# An antibody Fv against a Lactococcus PemK/MazF family toxin

An aspartate at the end of a helix marked this site on the target, a type II toxin-antitoxin system PemK/MazF family toxin from Lactococcus. The binder was an antibody Fv, and each variant was compared with its parent, the best design up to that point. All structures and binding effects described here came from computation rather than measurement.

Target sequence: MEEFDIIVAKVPFENSEDYKWRPVFILSVNSRAVKFLRITTKFATKSEYMQSKYFEIIDYIEAGLNRQSWIDTFRAYPLDDENFKIHVLGKLTERDFERFITFLSDTDFLLK

Starting Fv: VH: EVTLKESGPALVKPTQTLTLTCTFSGFTSSLALRYVGWIRQPPGKALEWLANILIFSYKVYNPSLKNRLTISKDTSKNQVVLTMTNMDPVDTATYYCARGNLGPFPVWGQGTMVTVSS VL: DIQMTQSPSSLSASVGDRVTITCLASEDIRGALAWYQQKPGKAPKLLIYAASKLQSGVPSRFSGSGSGTDYTLTISSLQPEDFATYYCQQYLQRPYTFGGGTKVEIK

Computed backbone of the complex, before any changes:
């Protein structure tokens, strides 16, 4: 598992005590922690503010996803070793990765 | 407000290496140096994107020119440097540096004209 | 490479006219398009980004529209200071190509 991999992991479902297998984007890997961003298929029902934090993956099939998907840049989550199970799906394409890097710049993500 | 100024030689001989420097001035945050691009414009012709530095010092080059281009930054001097090897008369152009990610470019330098001839 | 074709290559118009400039991409650029104004001897100035968003400090007579491959810059009422060359740029994928330009002359 490497930085910027798209993986499937069992993570807490938003606003629920349930855990679900979900695609996530690996943001960083270091000796203490792995941080990830959630990947979602739910965009149209979100507020304009939340939509502004969602990065569209244009080449989602090439990235190993089976439907239109967004990276949720609102917050990063630690991946806990106790709940850590992975299956690597793929990576962003070159153009989507370059778009992602510029998206992070434009949304003040780095100021967090 | 941030301003940019290109500097470098006005005349270069064929086969020589061009080195251009983009210097930032005015009220500048460290974020201004994270996203800098170089664009050129031959006389009377369209603009051509050359290269960018992005966040994480990620570097992107125009594929047609990637073997001739090197972009780097020196944050201590508020500078971004472009080097272009093996210059040819067809490379005669005004060279601009601009603040921005791959596009759009909201802030441009004034440009510097570089002529390549013997 | 994504080719950007602008039309017309030049036009003449009177102060007060509505001016329309088109930019055609060789493939879908998904709204990743900017418009620039360039006056002789000057650097380009950003007018529009993301196909339709007005850059800060740009007059509201400038607007952008379009999607997919077809994009339009409109000047609703041409002013003497709008005499310039206009360029589109796609920024979906490298190389980040510019259009050939449209020269607007005031007659």
């Amino acid at each position: 598992m490497e930085e910027f991999d798209i993986i499937v992991a069992k993570v807490p479902f938003e606003n629920s005590e349930d855990y679900k297998w979900r695609p996530v984007f690996i943001l960083s890997v270091n000796s203490r922690a792995v941080k990830f961003l959630r990947i979602t298929t739910k965009f149209a029902t979100k507020s304009e503010y939340m939509q502004s934090k969602y990065f569209e993956i244009i080449d989602y099939i090439e990235a190993g996803l089976n439907r239109q998907s967004w990276i949720d840049t609102f917050r990063a989550y630690p991946l806990d070793d106790e709940n850590f199970k992975i299956h690597v799906l793929g990576k962003l394409t070159e153009r989507d990765f370059e778009r992602f890097i510029t998206f992070l710049s434009d949304t003040d993500f780095l100021l967090k | 407000e941030v301003t940019l100024k290109e500097s470098g030689p006005a005349l270069v001989k064929p086969t020589q290496t061009l080195t251009l420097t983009c210097t930032f001035s005015g009220f500048t945050s460290s974020l201004a140096l994270r996203y800098v691009g170089w664009i050129r414009q031959p006389p009377g012709k369209a603009l051509e994107w050359l290269a960018n530095i992005l966040i994480f010092s990620y570097k992107v080059y125009n594929p047609s020119l990637k073997n001739r281009l090197t972009i780097s930054k020196d944050t201590s001097k508020n500078q971004v440097v472009l080097t272009m090897t093996n210059m040819d008369p067809v490379d005669t152009a005004t060279y601009y540096c601009a603040r921005g990610n791959l596009g759009p470019f909201p802030v441009w330098g004034q440009g510097t004209m570089v002529t390549v001839s013997s | 490479d994504i080719q950007m074709t602008q039309s017309p290559s030049s036009l003449s118009a009177s102060v007060g006219d509505r001016v329309t400039i088109t930019c055609l991409a060789s493939e879908d650029i998904r709204g990743a398009l900017a418009w620039y104004q360039q006056k002789p001897g000057k650097a380009p100035k950003l007018l529009i980004y993301a196909a339709s968003k007005l850059q800060s400090g740009v007059p509201s007579r400038f607007s952008g529209s379009g999607s997919g491959t077809d994009y339009t810059l409109t000047i609703s009422s041409l002013q003497p200071e709008d005499f310039a060359t206009y360029y589109c740029q796609q920024y979906l994928q490298r190389p980040y190509t510019f259009g050939g330009g449209t020269k607007v002359e005031i007659k």

Numbering is sequential along each chain and follows no antibody scheme. In the starting model, that aspartate, target D106, formed a hydrogen bond with heavy-chain N101. CDR-H2 covered the target's nonpolar F97, I101, L104 and L110, while the light chain met its charged E56, E94, R95 and E98.

## The light-chain loops and the charged surface

The first design changed L to D at light-chain position 92, in CDR-L3, where the leucine grazed target I58, R95 and R99. Carrying this mutation, the modelled complex appeared far less stable than the parent. No reliable pose emerged, so contacts could not explain the loss. Nearby target arginines were evidently not enough to make an acid welcome.

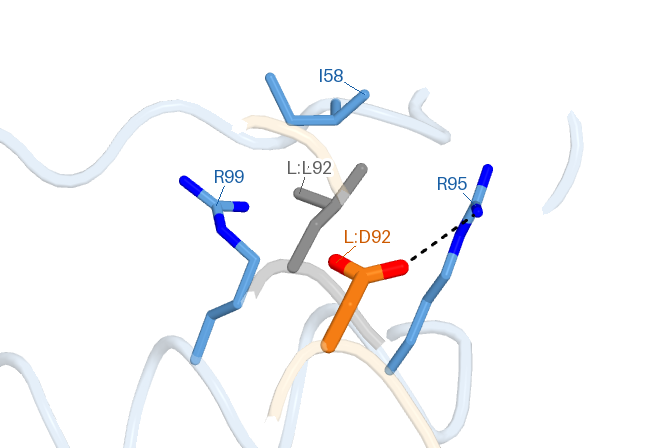
L to D at light-chain position 92, with the old side chain in gray, the new one in orange, and target I58, R95 and R99 in blue. Each close-up shows one of several predicted models, with close polar atoms joined by dashes; the text goes by what most predictions agree on, which may be fewer bonds.

The same lightly engaged leucine was next changed from L to T at position 92. For predicted binding, this mutation was very harmful, and again the Fv could not be placed with confidence. Threonine and aspartate are both smaller and more polar than leucine, which suggested a need for nonpolar bulk.

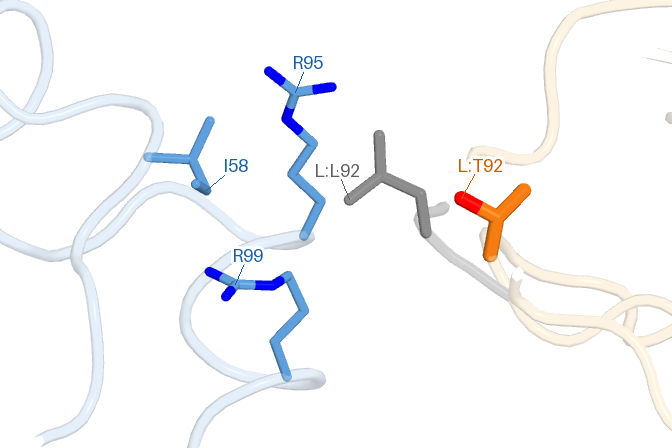
L to T at light-chain position 92, with target I58, R95 and R99.

Further along CDR-L3, a design changed R to Y at light-chain position 94. The arginine had rested against target E94 and formed salt bridges with both E94 and E98. The predicted outcome was a gain of affinity, and this design became the parent.

The tyrosine lay against target E98 and hydrogen-bonded to T102, so a ring with a polar tip probably suited this helix better than a flexible cation. Elsewhere, heavy-chain R34 and I55 gained hydrogen bonds to the target, while light-chain Y96 lost its bond to E98.

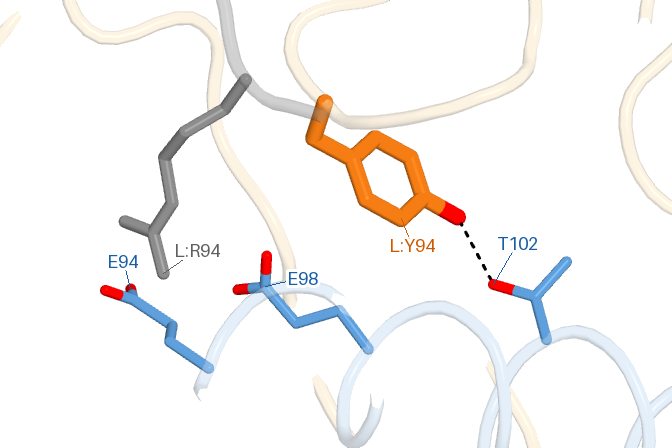
R to Y at light-chain position 94, with target E94, E98 and T102.

In CDR-L1, A to Y at light-chain position 32 replaced a residue with no persistent target contact. The mutation left computed affinity essentially unchanged, and alanine stayed. The tyrosine hydrogen-bonded to target R99, but such a bond may only repay the cost of displacing water.

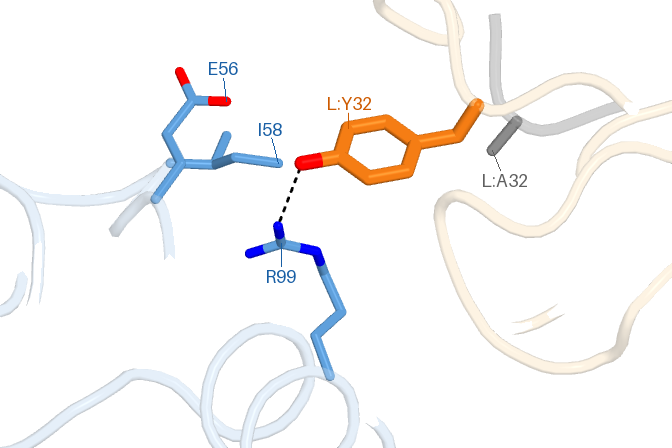
A to Y at light-chain position 32, with target E56, I58 and R99.

## CDR-H2 and CDR-H3 along the helix

A CDR-H2 design changed F to K at heavy-chain position 56, whose ring only brushed target I101 and L104 in the parent. On this prediction, the mutation would make binding much weaker, and it was dropped. There was no dependable pose to inspect, although a charge beside that nonpolar patch was a plausible cause.

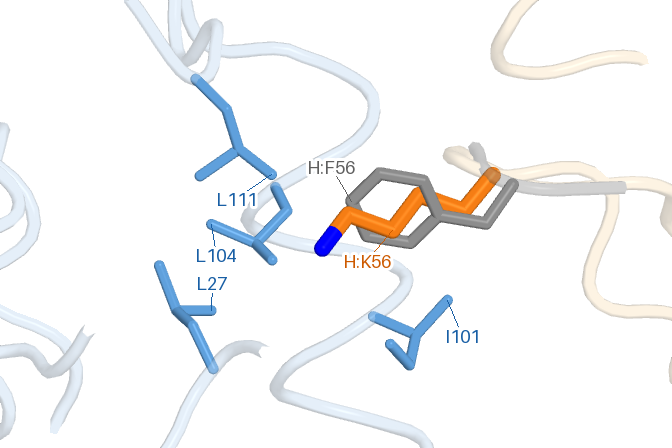
F to K at heavy-chain position 56, laid onto the parent's pose, with target L27, I101, L104 and L111.

In CDR-H3, L to R at heavy-chain position 102 replaced a leucine that lay against target F103 and D106 and bonded to D106 through its backbone. With arginine, the modelled complex appeared more stable, and this design became the parent. The arginine kept contact with F103 and hydrogen-bonded to the backbone of target S52, while heavy-chain L54 gained contact with target T102. A polar side chain may have suited these partly polar surroundings better than leucine.

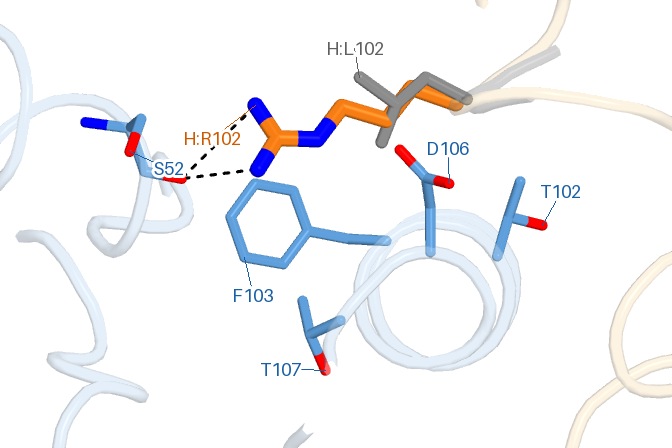
L to R at heavy-chain position 102, with target S52, F103 and D106.

## CDR-L3 at the start of the helix

The next design changed Y to I at light-chain position 94, where the tyrosine touched target E98 and bonded to T102. For binding, the mutation was predicted to be very harmful, so tyrosine stayed. Isoleucine still touched E98 but had no hydroxyl to offer T102, and heavy-chain R34 lost its hydrogen bonds to target S105 and T107. Tyrosine's advantage over both arginine and isoleucine probably lay in combining a broad ring with a well-placed hydroxyl.

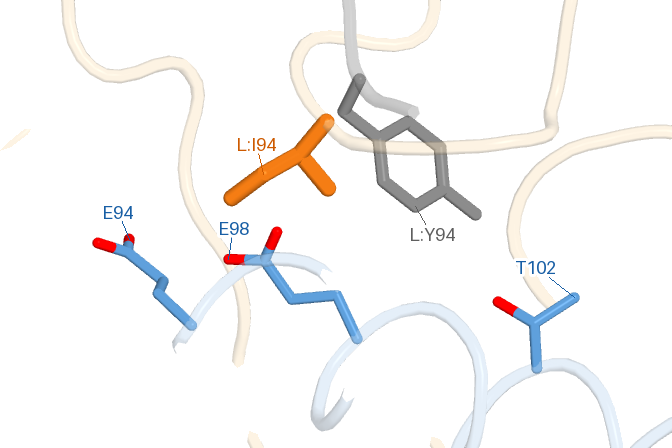
Y to I at light-chain position 94, with target E94, E98 and T102.

Another design changed L to R at light-chain position 92, where leucine still skimmed target I58, R95 and R99. The predicted outcome was a loss of affinity, and the parent stood. Arginine settled against I58 and R95 but brought its positive charge close to both target arginines. Repulsion probably outweighed the added contact.

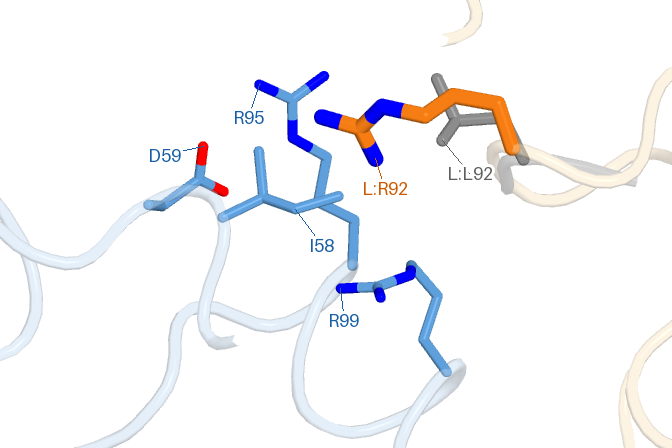
L to R at light-chain position 92, with target I58, D59, R95 and R99.

## The heavy chain at the end of the helix

In CDR-H1, L to V at heavy-chain position 31 shortened a residue in glancing contact with target S105, T107 and D108. This kept predicted affinity about level and was not carried forward. Valine made no lasting contact, suggesting that the leucine's contacts had contributed little.

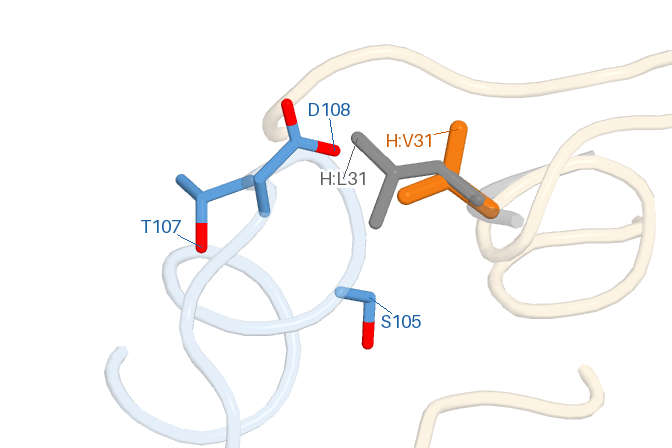
L to V at heavy-chain position 31, with target S105, T107 and D108.

A CDR-H3 design changed R to N at heavy-chain position 102, where arginine reached the backbone of target S52 and touched F103. On this prediction, binding would be little different, and arginine remained. Asparagine made a backbone hydrogen bond to target D106, while the arginine's contacts and a salt bridge from heavy-chain R99 to D106 disappeared. The S52 bond therefore seemed dispensable, leaving polarity as the likelier advantage over leucine.

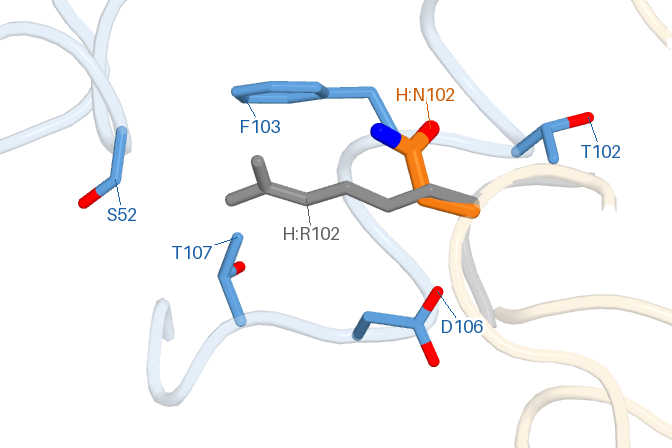
R to N at heavy-chain position 102, with target S52, F103 and D106.

Next door, N to H at heavy-chain position 101 replaced an asparagine that now rested against target D106. Carrying histidine, the modelled complex appeared about as stable as the parent, which was retained. The ring kept that contact and added a hydrogen bond to D106, perhaps offset by the cost of stripping water from the carboxylate.

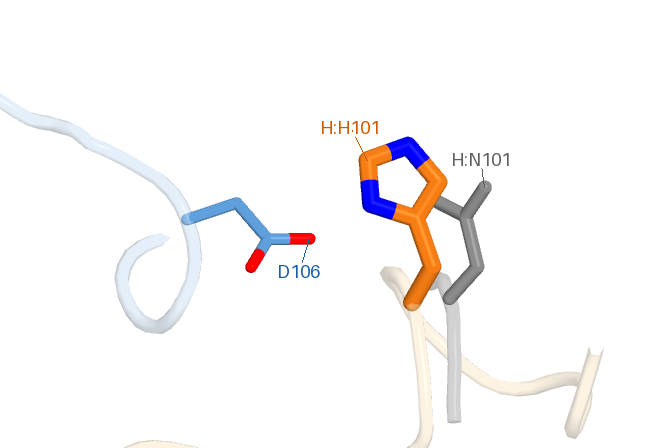
N to H at heavy-chain position 101, with target D106.

## CDR-H1 and CDR-L1

One design changed Y to L at heavy-chain position 35, where the ring lay on target T102 and S105. For predicted binding, the mutation was inconsequential, and it was not kept. Leucine scarcely reached either residue. Heavy-chain R34 exchanged its bonds to target S105 and T107 for a salt bridge with D106, and heavy-chain R102 bonded to the backbone of target F103. Either the ring mattered little or these adjustments compensated.

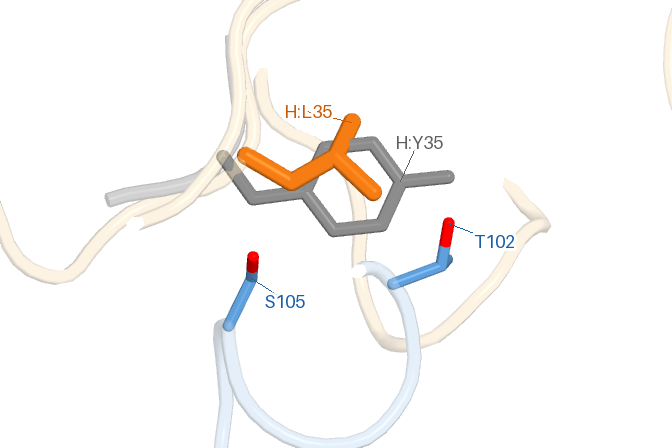
Y to L at heavy-chain position 35, with target T102 and S105.

In CDR-L1, R to E at light-chain position 30 replaced an arginine that formed a salt bridge with target E56 and leaned on I58. The predicted outcome was a loss of affinity, so arginine stayed. Glutamate preserved the I58 contact but sat close to E56, most likely turning attraction into repulsion.

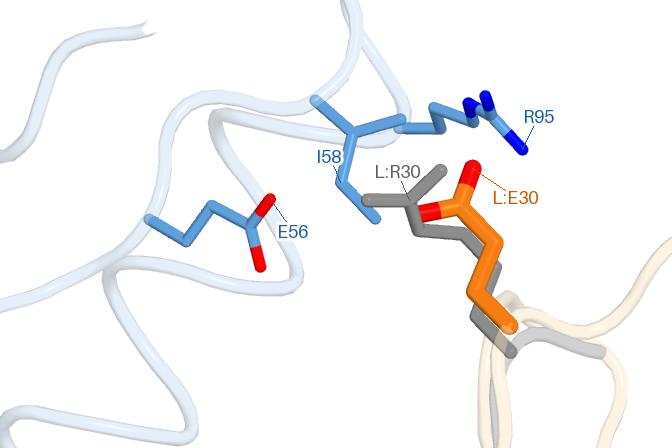
R to E at light-chain position 30, with target E56, I58 and R95.

Back in CDR-H1, Y to N at heavy-chain position 35 again replaced the ring lying on target T102 and S105. This mutation raised predicted affinity, and the design became the parent.

Asparagine touched target D106 and hydrogen-bonded to it. Heavy-chain R102 gained a bond to target T107 and heavy-chain V60 regained contact with target E98, although heavy-chain R99 lost its salt bridge with D106. Since leucine had brought no gain, the benefit probably came from the amide rather than simply from removing the ring.

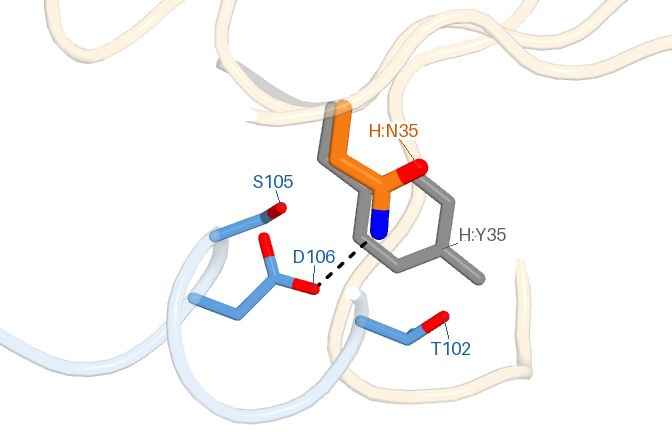
Y to N at heavy-chain position 35, with target T102, S105 and D106.

## The loops around target R99 and T102

A CDR-H3 design changed G to S at heavy-chain position 103, where glycine just reached target T102. On this prediction, binding would be much the same, and glycine stayed. Serine found no steady partner, heavy-chain N35 lost its packing against target D106, and heavy-chain R102 lost its bond to target T107. Those contacts apparently carried little weight.

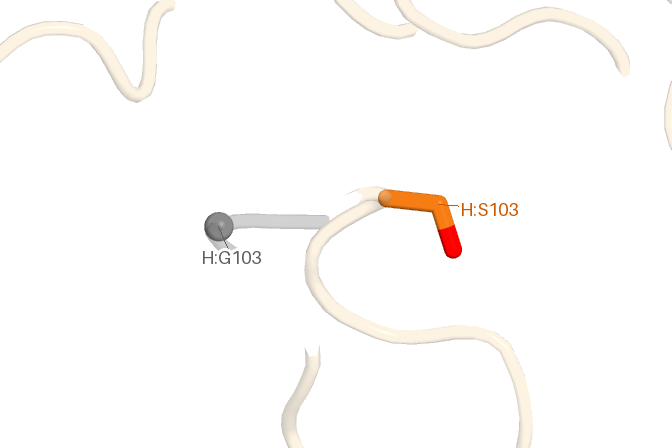
G to S at heavy-chain position 103, with the parent laid onto the variant's pose.

In CDR-L3, L to W at light-chain position 92 replaced the leucine at the fringe of target I58, R95 and R99. Carrying tryptophan, the modelled complex appeared about as stable as the parent, so leucine remained. The indole lay against I58 and R99, and CDR-H2 gained nonpolar contacts, but light-chain R30 and Q93 lost their packing against target I58 and R95, respectively. This apparently even exchange fitted a preference for nonpolar bulk.

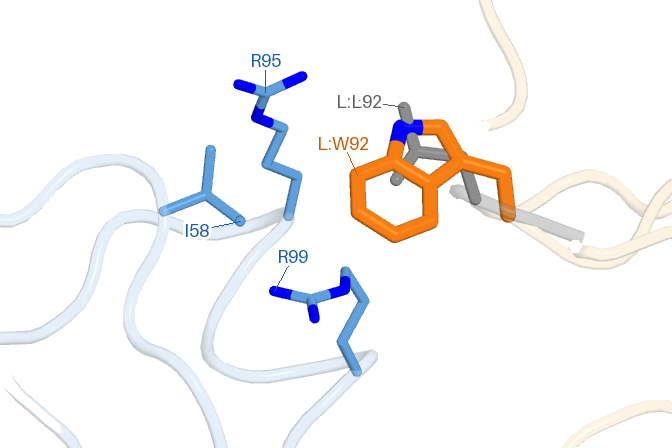
L to W at light-chain position 92, with target I58, R95 and R99.

Another design changed R to H at heavy-chain position 102. In this parent, arginine touched target F103 and D106 and hydrogen-bonded to S52, D106 and T107. For binding, the mutation was computed to be neutral, and it was not adopted. Histidine retained only the packing and its backbone bond to D106, again suggesting that a polar residue sufficed without arginine's reach.

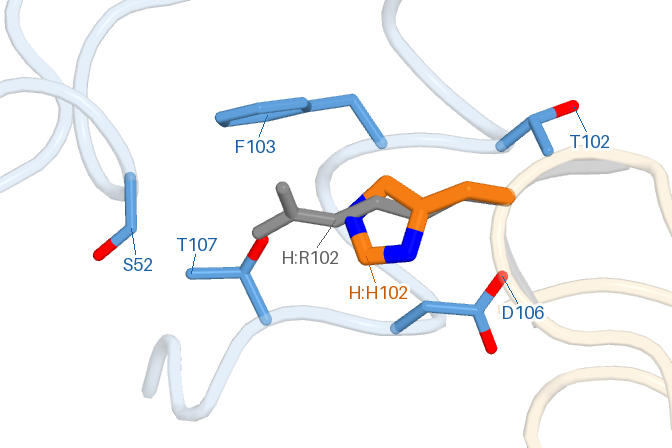
R to H at heavy-chain position 102, with target S52, F103, D106 and T107.

In CDR-H2, L to Y at heavy-chain position 54 replaced a leucine seated on target I101 and T102. The predicted outcome was a large loss of affinity, and leucine stayed. Tyrosine kept both contacts, reached target S105 and bonded to T102, while heavy-chain R34 lost a bond to the backbone of target F109. The contacts did not readily explain so large a loss, though the ring may have crowded a closely fitted spot.

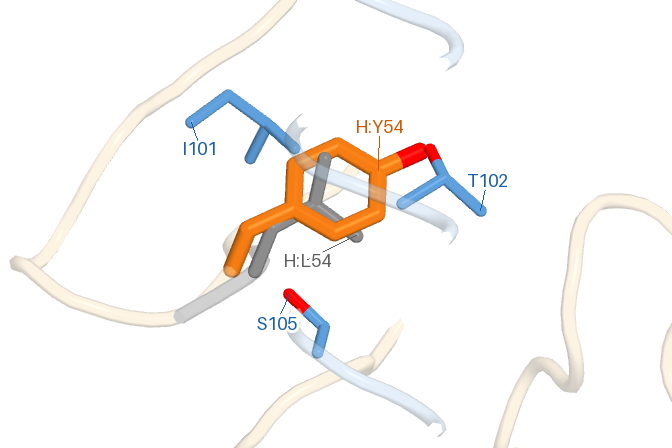
L to Y at heavy-chain position 54, with target I101, T102 and S105.

## The interface as a whole

The best design combined R to Y at light-chain position 94, L to R at heavy-chain position 102 and Y to N at heavy-chain position 35. It was predicted to bind far better than the starting Fv, with a confidently modelled interface.

Best design: VH: EVTLKESGPALVKPTQTLTLTCTFSGFTSSLALRNVGWIRQPPGKALEWLANILIFSYKVYNPSLKNRLTISKDTSKNQVVLTMTNMDPVDTATYYCARGNRGPFPVWGQGTMVTVSS VL: DIQMTQSPSSLSASVGDRVTITCLASEDIRGALAWYQQKPGKAPKLLIYAASKLQSGVPSRFSGSGSGTDYTLTISSLQPEDFATYYCQQYLQYPYTFGGGTKVEIK

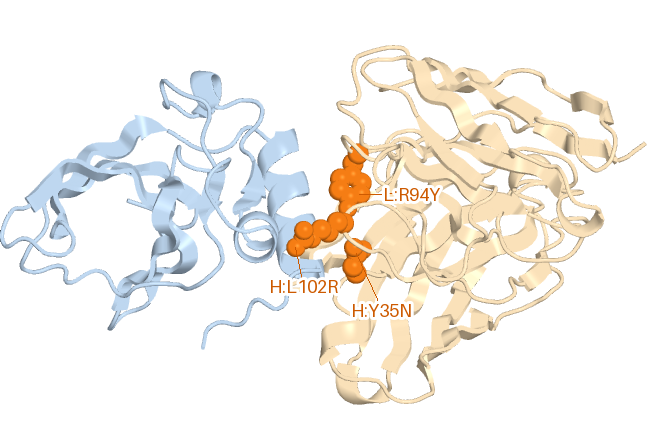
The whole final complex, with the target in pale blue, the binder in pale orange and the side chains that differ from the start as orange spheres.

The predictions favored a binder that followed the changing chemistry of the target helix. Near target D106, they preferred a small amide at heavy-chain position 35 and a polar residue at heavy-chain position 102, where asparagine and histidine each matched arginine. Beside target I101 and L104, they favored nonpolar heavy-chain L54 and F56. On the light chain, they favored tyrosine at position 94 to span target E98 and T102, arginine at position 30 opposite target E56, and leucine or tryptophan at position 92.

They disfavored an acid at light-chain position 30, small polar or charged residues at 92 and isoleucine at 94, as well as tyrosine at heavy-chain position 54 and lysine at 56. An added hydrogen bond was by itself a poor guide to predicted affinity, which seemed to depend more on whether a side chain's size, charge and polarity suited its position.